# Reading a minibinder interface on a CopZ zinc binding domain-containing protein

The target is a CopZ zinc binding domain-containing protein from Alicyclobacillaceae, and the sequence used here may be just one domain of it.

Target sequence: MSDCCSSTDTNGALASDASCSIEVNDVVTKEDVDPVVCPSCEQSGTSIGLITVKSMLQPNALAELDPKQEFRFCASPSCEIVYFGTKGQHFRLKNLRRAVFQKSQDEQVEVCYCFGWNRIRIKTELEEDGQSTAVSSISAHIKAGRCACEINNPQGSCCLGNVAKVVKEVRESLYG

Starting binder, 74 residues: SDEEYEQLRELIEDAAEDMEEDMEEYGRLTPRTLNYLKHLLQMKEQHYDEDPEFRELFEENPEFFEEVARRINQ

Predicted starting complex, target first:
């Protein structure tokens, strides 16, 4: 980073060290100017909140977190990086306190962390009942206000889409 | 195989009804409805670009998701 001051406009508050940062408008345009990609797989990932990153990191990784940056979540199946930040900090699978669904082939890893759904539970329902209650059960919990995806799910967001895809995939594997 | 996506379609319809009911009764969206809408918007953001079936689901309701995004950002 050769220049800590983006020179889009002259900043009157720009002095030596203390004003090298553009105080007023830098945050507003940062995403448009500086897209960051995963340093390993080069995919852009999705925006992730600090509360999620803090909730997922093991203590020794959390102690090193620089919270003055924005992080993204890498969903790539073969990539070991889970979170990568605008200042170049990144965290790998071993830095997290729980498995990441997108990066695991283990059928016991949750696709819905809040309410304990995984491939085994879905498969069991499909085999025994011919249908799964996962989507309807989770949606009822969301409507009741019980879901806490931001602190339970490594992706930091709703699992419903992930769950619907898994149910469809398991059904096709069993009956297709 | 459509059943799971049909269930998601029903969730979108339920959310639209909840928005209308809140606005009629309270003149604003309740925190509970906003939380539910936030979940639907997150699902769109996670899957829209990568899954054609999800894209189709969201494109059936373009005005709904535009309204949700506007209200969540207010």
């Amino acid at each position: 980073m050769s220049d800590c001051c983006s020179s889009t406009d002259t900043n009157g508050a720009l002095a030596s060290d203390a004003s090298c940062s553009i105080e007023v408008n830098d945050v507003v345009t940062k995403e448009d100017v500086d897209p960051v990609v995963c340093p390993s797989c080069e995919q852009s990932g999705t925006s992730i909140g600090l509360i999620t990153v803090k909730s997922m990191l093991q203590p020794n990784a959390l102690a090193e977190l620089d919270p003055k940056q924005e992080f993204r979540f890498c969903a790539s199946p073969s990539c070991e990086i889970v979170y990568f930040g605008t200042k170049g900090q990144h965290f790998r699978l071993k830095n997290l306190r729980r498995a990441v669904f997108q990066k695991s082939q283990d059928e016991q890893v949750e696709v819905c962390y809040c309410f304990g759904w995984n491939r085994i539970r879905i498969k069991t329902e499909l085999e025994e009942d011919g249908q799964s209650t996962a989507v309807s059960s989770i949606s009822a919990h969301i409507k009741a206000g019980r879901c806490a995806c931001e602190i339970n799910n490594p992706q930091g967001s709703c699992c419903l889409g992930n769950v619907a895809k898994v149910v469809k995939e398991v059904r096709e594997s069993l009956y297709g | 195989s459509d059943e799971e996506y049909e269930q998601l379609r029903e969730l979108i319809e339920d959310a639209a009804e909840d928005m209308e009911e809140d606005m009629e009764e309270y003149g604003r969206l309740t925190p509970r409805t906003l939380n539910y809408l936030k979940h639907l918007l997150q699902m769109k953001e996670q899957h829209y670009d990568e899954d054609p079936e999800f894209r189709e689901l969201f494109e059936e309701n373009p005005e709904f998701f535009e309204e949700v995004a506007r209200r969540i950002n207010q």

The site spans two helical stretches of the target, roughly Ala134 to Lys143 and Leu160 to Arg171, and the cysteine-rich segment between them. Residues numbered above 74 are always the target's; lower numbers are the binder's unless stated otherwise.

Nothing here is measured: the structures are computed, and every effect on binding is a model's judgment of the interface. A script picks the swaps, and each mutant is built on and compared with the baseline, the best design so far.

## p.Ser1Trp/p.His39Leu/p.Gln42Asn

What happens with tryptophan at the N-terminus and two swaps in helix 2?

Result: The mutant is predicted to be deleterious. Leu39 keeps histidine's packing against Ile142, Cys147 and Cys158, while Trp1, like serine, finds no steady partner. Asn42 still touches Ser157 but loses the hydrogen bond to the Cys158 backbone, perhaps because it is a carbon shorter. The Asp18–Lys143 and Lys38–Glu150 salt bridges also go.

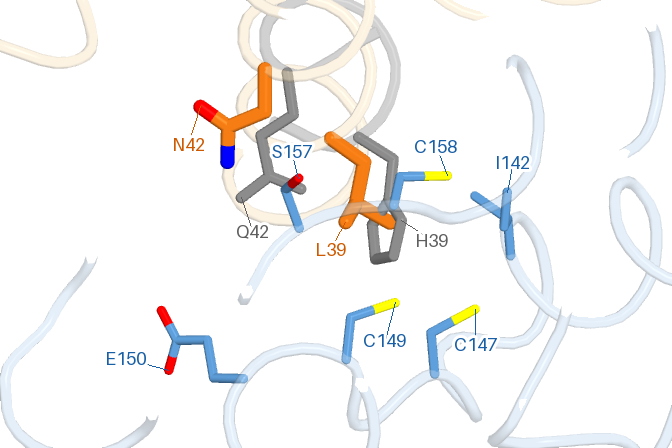
p.His39Leu and p.Gln42Asn near Ile142, Cys147, Ser157 and Cys158, with old side chains gray, new ones orange and target residues blue. These views use one predicted model apiece and draw its polar contacts as dashes; the text follows the consensus of the predictions, so the two can differ.

## p.Tyr36Trp/p.His39Met/p.Glu53Gln

How do two helix 2 swaps combine with one less charge in helix 3?

Result: This mutant is less likely to bind, by the model. Trp36 keeps Ile142 but lets go of Lys143, and Met39 keeps Cys147 and Cys158 but lets go of Ile142. Gln53 replaces a salt bridge to Lys168 with a hydrogen bond. Any of these could contribute.

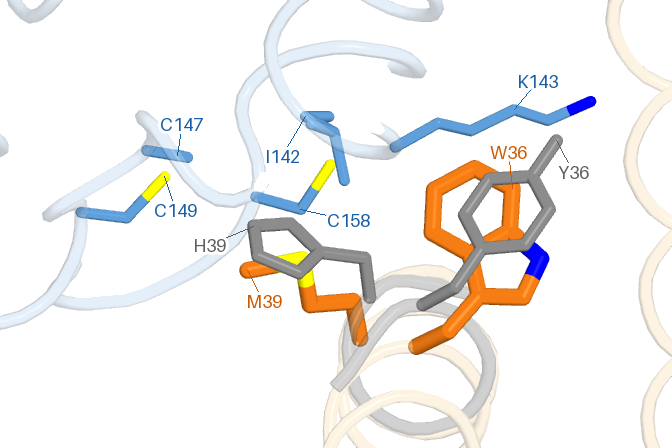
p.His39Met and p.Tyr36Trp beside Ile142, Lys143, Cys147 and Cys158.

## p.Gln7Leu/p.Leu11Arg/p.Gln42Arg

What about a leucine and two arginines across helices 1 and 2?

Result: The combination is predicted to be strongly deleterious. Leu7 and Arg11 keep their predecessors' contacts with Val135 and Ser139, while Arg42 loses the hydrogen bond to the Cys158 backbone. Arg11 also brings positive charge toward the helix carrying Lys143, a possible but untested part of the cost.

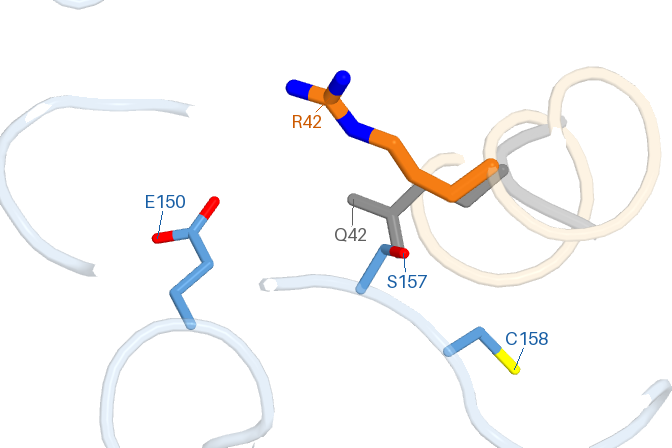
p.Gln42Arg with Glu150, Ser157 and Cys158.

## p.Leu8Met/p.Tyr36Asn/p.Phe54Leu

What follows from changing one hydrophobic residue in each helix?

Result: Binding becomes far less likely, by the model. In the baseline, Leu8 rests on Ala164, Tyr36 on Ile142 and Lys143, and Phe54 on Gly161 and Lys165. The mutant cannot be placed confidently on the target, so there are no new contacts to interpret.

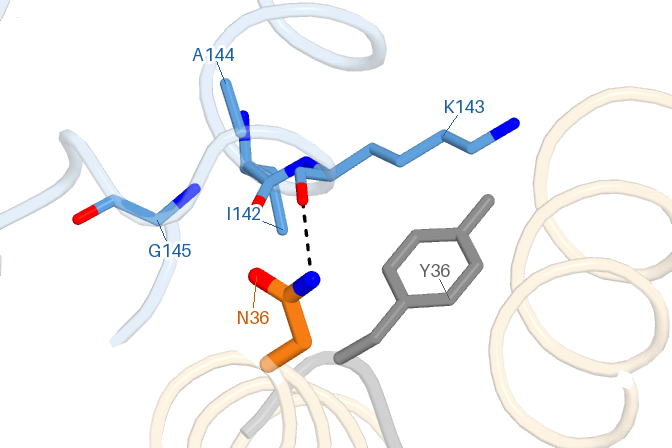
p.Tyr36Asn near Ile142, Lys143, Ala144 and Gly145.

## p.Lys38His/p.Gln42Phe/p.Asp51Tyr

How do rings fare at two polar positions in helix 2 and one in the following loop?

Result: These swaps are predicted to be highly deleterious, and no reliable binding pose emerges. They remove the side chains behind the Lys38–Glu150 and Asp51–Lys165 salt bridges and the hydrogen bond from Gln42 to Cys158. The rings are probably poor substitutes, though their separate effects are unknown.

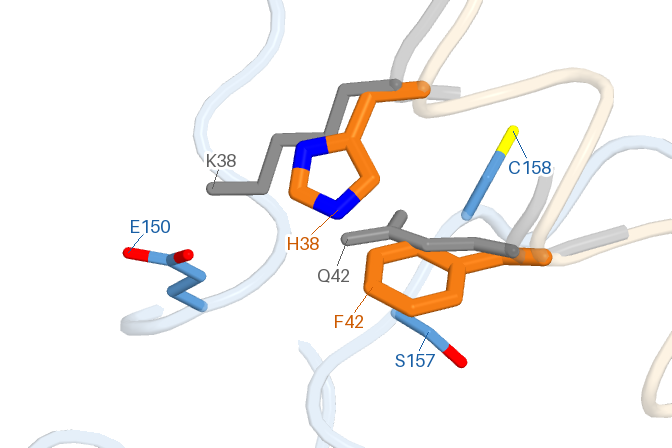
p.Gln42Phe and p.Lys38His next to Glu150, Ser157 and Cys158.

## p.Asp14Trp/p.Asn35Tyr/p.His39Lys

What do two aromatics at the rim and a lysine in mid-helix 2 do?

Result: The mutant is much less likely to bind, by the model, and its position is uncertain. Asp14 and Asn35 only graze Lys143 and Ile142 in the baseline, whereas His39 nestles against Ile142, Cys147 and Cys158. That largely nonpolar patch may resist lysine's charge, or the added bulk may crowd the rim.

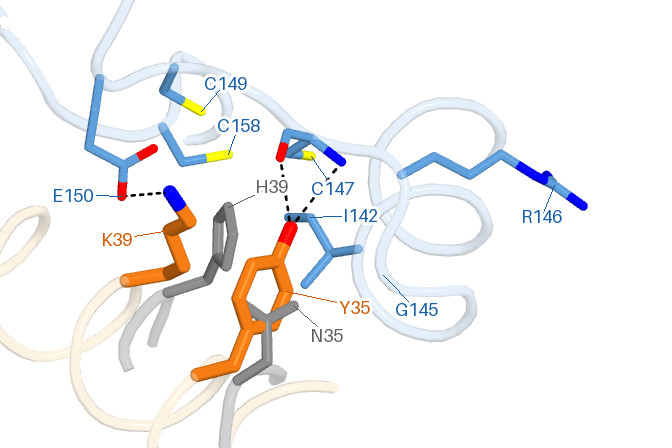
p.His39Lys and p.Asn35Tyr around Ile142, Cys147 and Cys158.

## p.Phe54Glu

What if an acid replaces the phenylalanine in helix 3?

Result: This single swap is predicted to be severely deleterious. Phe54 lies against Gly161 and Lys165, and Glu54 hardly reaches either, forming no salt bridge with the lysine. Glycine has no side chain, so it leaves a flat patch that a broad ring probably covers better than a charged group can.

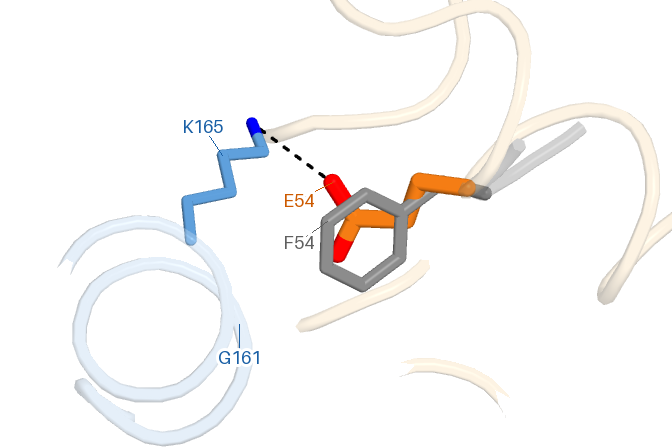
p.Phe54Glu facing Gly161 and Lys165.

## p.Leu8Gly

What is the effect of removing a side chain from helix 1?

Result: The model rates binding as far less likely. Leu8 packs against Ala164, but Gly8 has no lasting contact. Its neighbors rearrange, with Leu11 moving from Ser139 to Val135 and Glu4 leaving Val167. Lost hydrophobic packing and glycine's tendency to loosen helices are both plausible causes.

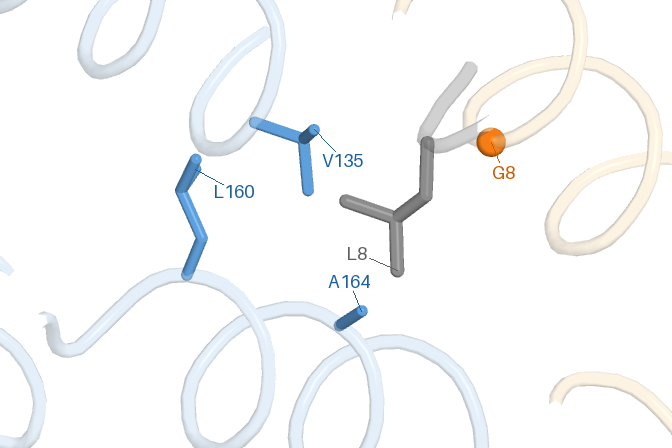
p.Leu8Gly opposite Val135, Leu160 and Ala164.

## p.Asp14Asn/p.His39Tyr/p.Gln46Lys

How does a larger ring in helix 2 fare alongside two charge changes at the rim?

Result: The predicted effect is strongly deleterious, with no trustworthy pose. In the baseline, Asp14 only brushes Lys143, and Gln46 only brushes Gln155 and Ser157. Tyrosine might be too large for His39's place against Ile142, Cys147 and Cys158, but this mutant cannot isolate that effect.

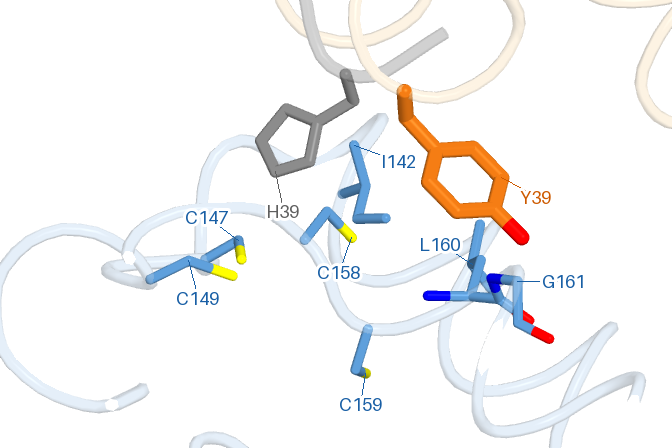
p.His39Tyr among Ile142, Cys147, Cys158 and Leu160.

## p.Glu4Asp/p.Leu11Trp/p.Glu53Gln

What comes of a shorter acid and a tryptophan in helix 1, plus an amide in helix 3?

Result: The mutant is predicted to be neutral. Trp11 reaches beyond Ser139 to Ile142 and Leu160. Asp4, however, gives up Ala164, Val167 and the Arg171 salt bridge, settling against Lys168 and near the like-charged Glu172. Gln53 again trades its salt bridge for a hydrogen bond. Gains and losses may be cancelling.

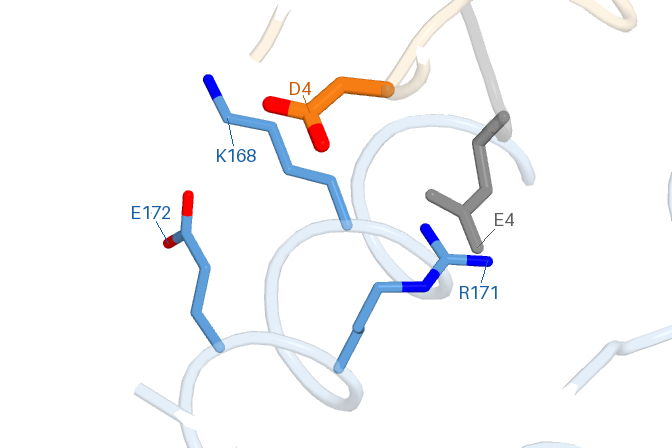
p.Glu4Asp near Lys168, Arg171 and Glu172, with the old binder laid onto the new pose.

## p.Asp18Ile

How does a hydrophobic residue do in place of a helix 1 acid?

Result: The swap is predicted to be deleterious. Asp18 forms a salt bridge with Lys143, whereas Ile18 makes no stable contact. Asp14 picks up the lysine, but His39 slips off Cys147 and the Asp51–Lys165 bridge breaks, so the cost may reflect a wider shift.

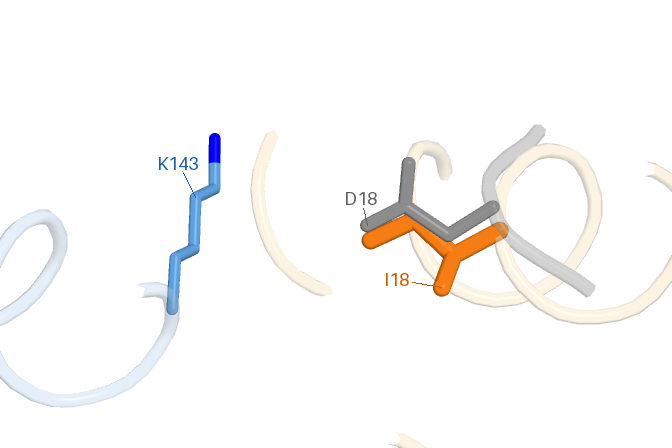
p.Asp18Ile beside Lys143.

## p.Glu3Asp/p.Leu8Met/p.Glu53Gln

What do three conservative swaps in helices 1 and 3 add up to?

Result: They leave the binder less likely to bind, by the model. Asp3 loses the salt bridge to Arg171, Met8 packs on Leu160 instead of Ala164, and Gln53 holds Lys168 by a hydrogen bond rather than a salt bridge. The Asp51–Lys165 pair also separates. No single swap can be blamed.

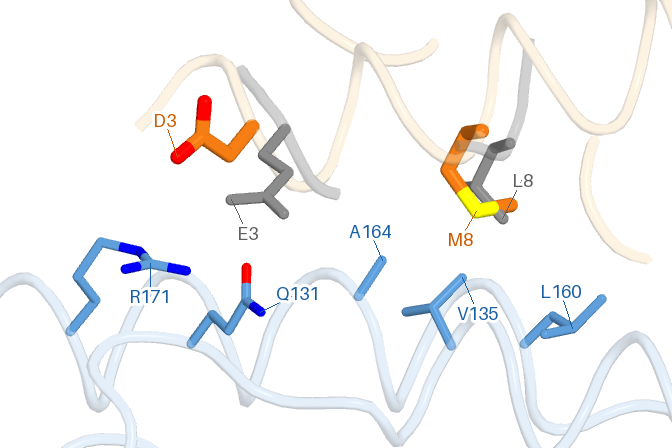
p.Leu8Met and p.Glu3Asp with Val135, Leu160, Ala164 and Arg171.

## p.Glu53Thr

What does a small, uncharged residue do at this helix 3 position?

Result: The change is predicted to be neutral, and the baseline stands. Thr53 scarcely touches Lys168, so the salt bridge is gone at no evident cost. Exposed charge pairs compete with water and often contribute little. By inference, Gln53 is unlikely to be the main problem in the earlier mutants.

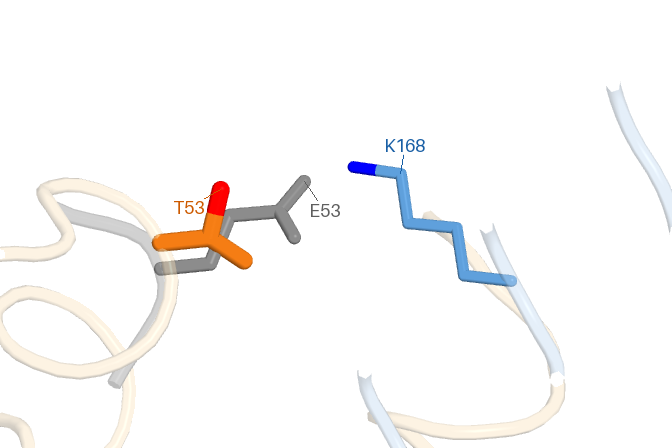
p.Glu53Thr next to Lys168.

## p.Leu11Phe

What happens when phenylalanine replaces leucine in mid-helix 1?

Result: The swap is predicted to be beneficial and becomes the baseline. Leu11 packs only against Ser139, but Phe11 also reaches Ile142, Lys143 and Leu160. The ring seems to fill nonpolar space between the target's helices, much as Trp11 does and Arg11 does not. Leu8 gains Leu160, Tyr36 leaves Ile142, and Asp14 takes over the Lys143 salt bridge from Asp18.

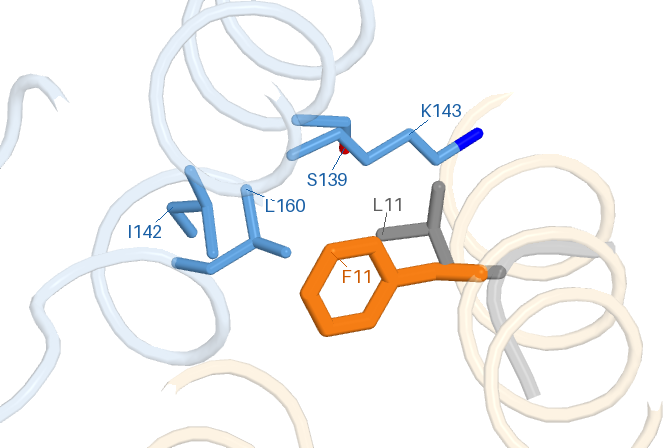
p.Leu11Phe among Ser139, Ile142, Lys143 and Leu160.

## p.Tyr36Glu/p.Glu45Gln/p.Glu50Asn

What if helix 2 gains an acid while its far end and the next loop each lose one?

Result: The mutant is more likely to bind, by the model, and all three swaps carry forward. Glu36 packs against Lys143 as tyrosine does, a plausible charge match although no salt bridge appears. Asn35 gains a hydrogen bond to the Ile142 backbone. Gln45 drops contacts with the target's Thr46 and Ser47, and position 50 stays unengaged. The credit cannot be divided.

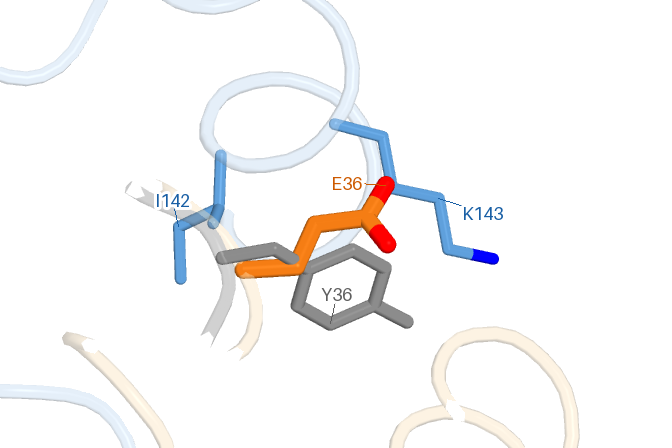
p.Tyr36Glu near Ile142 and Lys143.

## p.Glu3Gln

How does removing a charge at the start of helix 1 play out?

Result: The predicted effect is neutral, so Glu3 stays. Gln3 exchanges the Arg171 salt bridge for packing and a hydrogen bond with Gln131. This edge position appears able to use either partner.

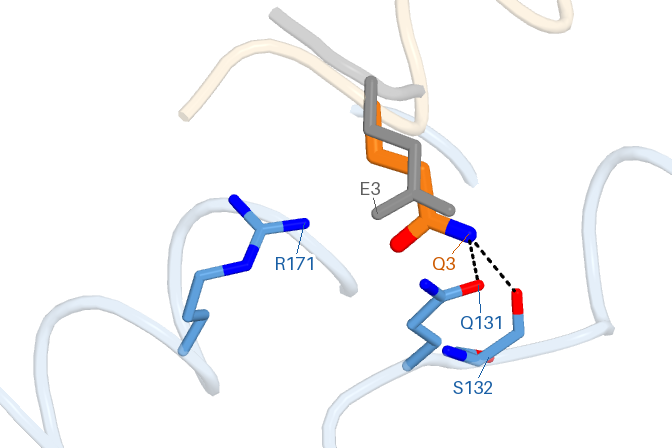
p.Glu3Gln with Gln131, Ser132 and Arg171.

## p.Glu3Asp/p.Tyr48Glu/p.Leu57Phe

What about a shorter acid in helix 1, with swaps in the loop and helix 3?

Result: The trio is predicted to be beneficial and forms the new baseline. Asp3 loses the salt bridge and only skims Gln131 and Arg171. Positions 48 and 57 have no steady target contact before or after, so the swapped residues' contacts do not explain the gain. Gln7 adds hydrogen bonds to the Ser132 and Val135 backbones, suggesting that helix 1 sits differently.

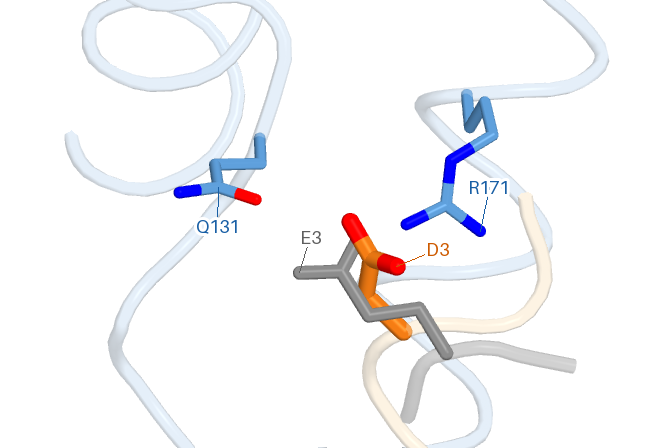
p.Glu3Asp beside Gln131 and Arg171.

## p.Asp2Gln/p.Leu8Phe/p.Phe54Thr

What results from adding a ring to helix 1, removing one from helix 3 and neutralizing an N-terminal acid?

Result: Binding is much less likely, by the model. Thr54 loses the packing on Gly161 and Lys165, echoing Glu54. Phe8 keeps Leu160 but trades Val135 for Gly161, and Gln7 loses its hydrogen bonds to Ser132 and Val135. Gln2, like aspartate, barely meets Arg171. Positions 8 and 54 are the likely culprits.

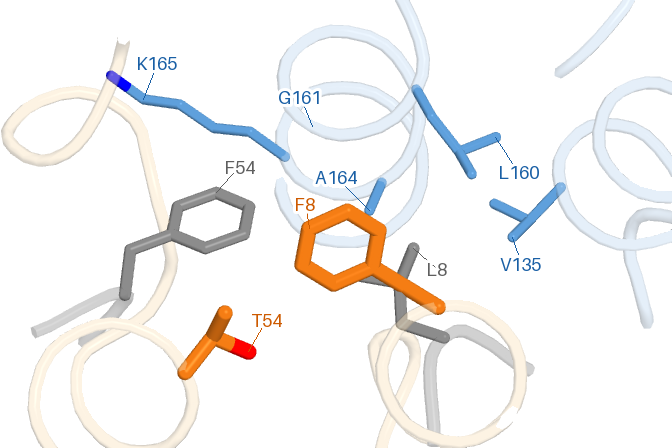
p.Leu8Phe and p.Phe54Thr with Val135, Leu160, Gly161 and Lys165.

## The final design

The best design carries p.Glu3Asp/p.Leu11Phe/p.Tyr36Glu/p.Glu45Gln/p.Tyr48Glu/p.Glu50Asn/p.Leu57Phe. By the model, it is far more likely to bind than the starting binder, and its interface is confidently predicted.

Final sequence: SDDEYEQLREFIEDAAEDMEEDMEEYGRLTPRTLNELKHLLQMKQQHEDNDPEFREFFEENPEFFEEVARRINQ

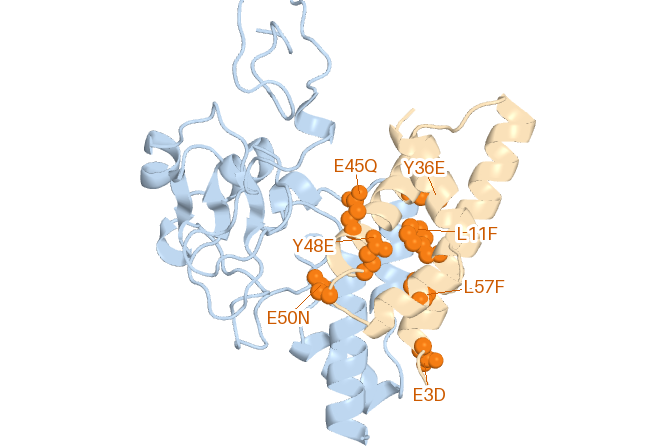
The final complex, with the target pale blue, the binder pale orange and side chains that differ from the start as orange spheres.

## What this target wants

The predictions favor a hydrophobic center: Leu8 against Val135 and Leu160, Phe11 reaching Ile142 and Leu160, and Phe54 covering Gly161 and Lys165. Single swaps support each of these. Met43 and His47 also pack around Gly161 but are never varied.

Along the cysteine-rich segment, they favor keeping His39 against Ile142, Cys147 and Cys158, and Gln42 hydrogen-bonded to the Cys158 backbone. Every mutant altering either is predicted to be deleterious, though always with other swaps present.

Around the rim, the favored design offers polar partners: Gln7 for the backbone near Val135, Glu4 for Arg171, Asp14 and Glu36 near Lys143, Asp51 for Lys165, and Lys38 for Glu150. The salt bridges from positions 3 and 53 look dispensable.

The predictions argue against stripping the side chain from position 8, replacing the ring at 54 with a polar group, or trading Asp18 for a hydrophobic residue like isoleucine.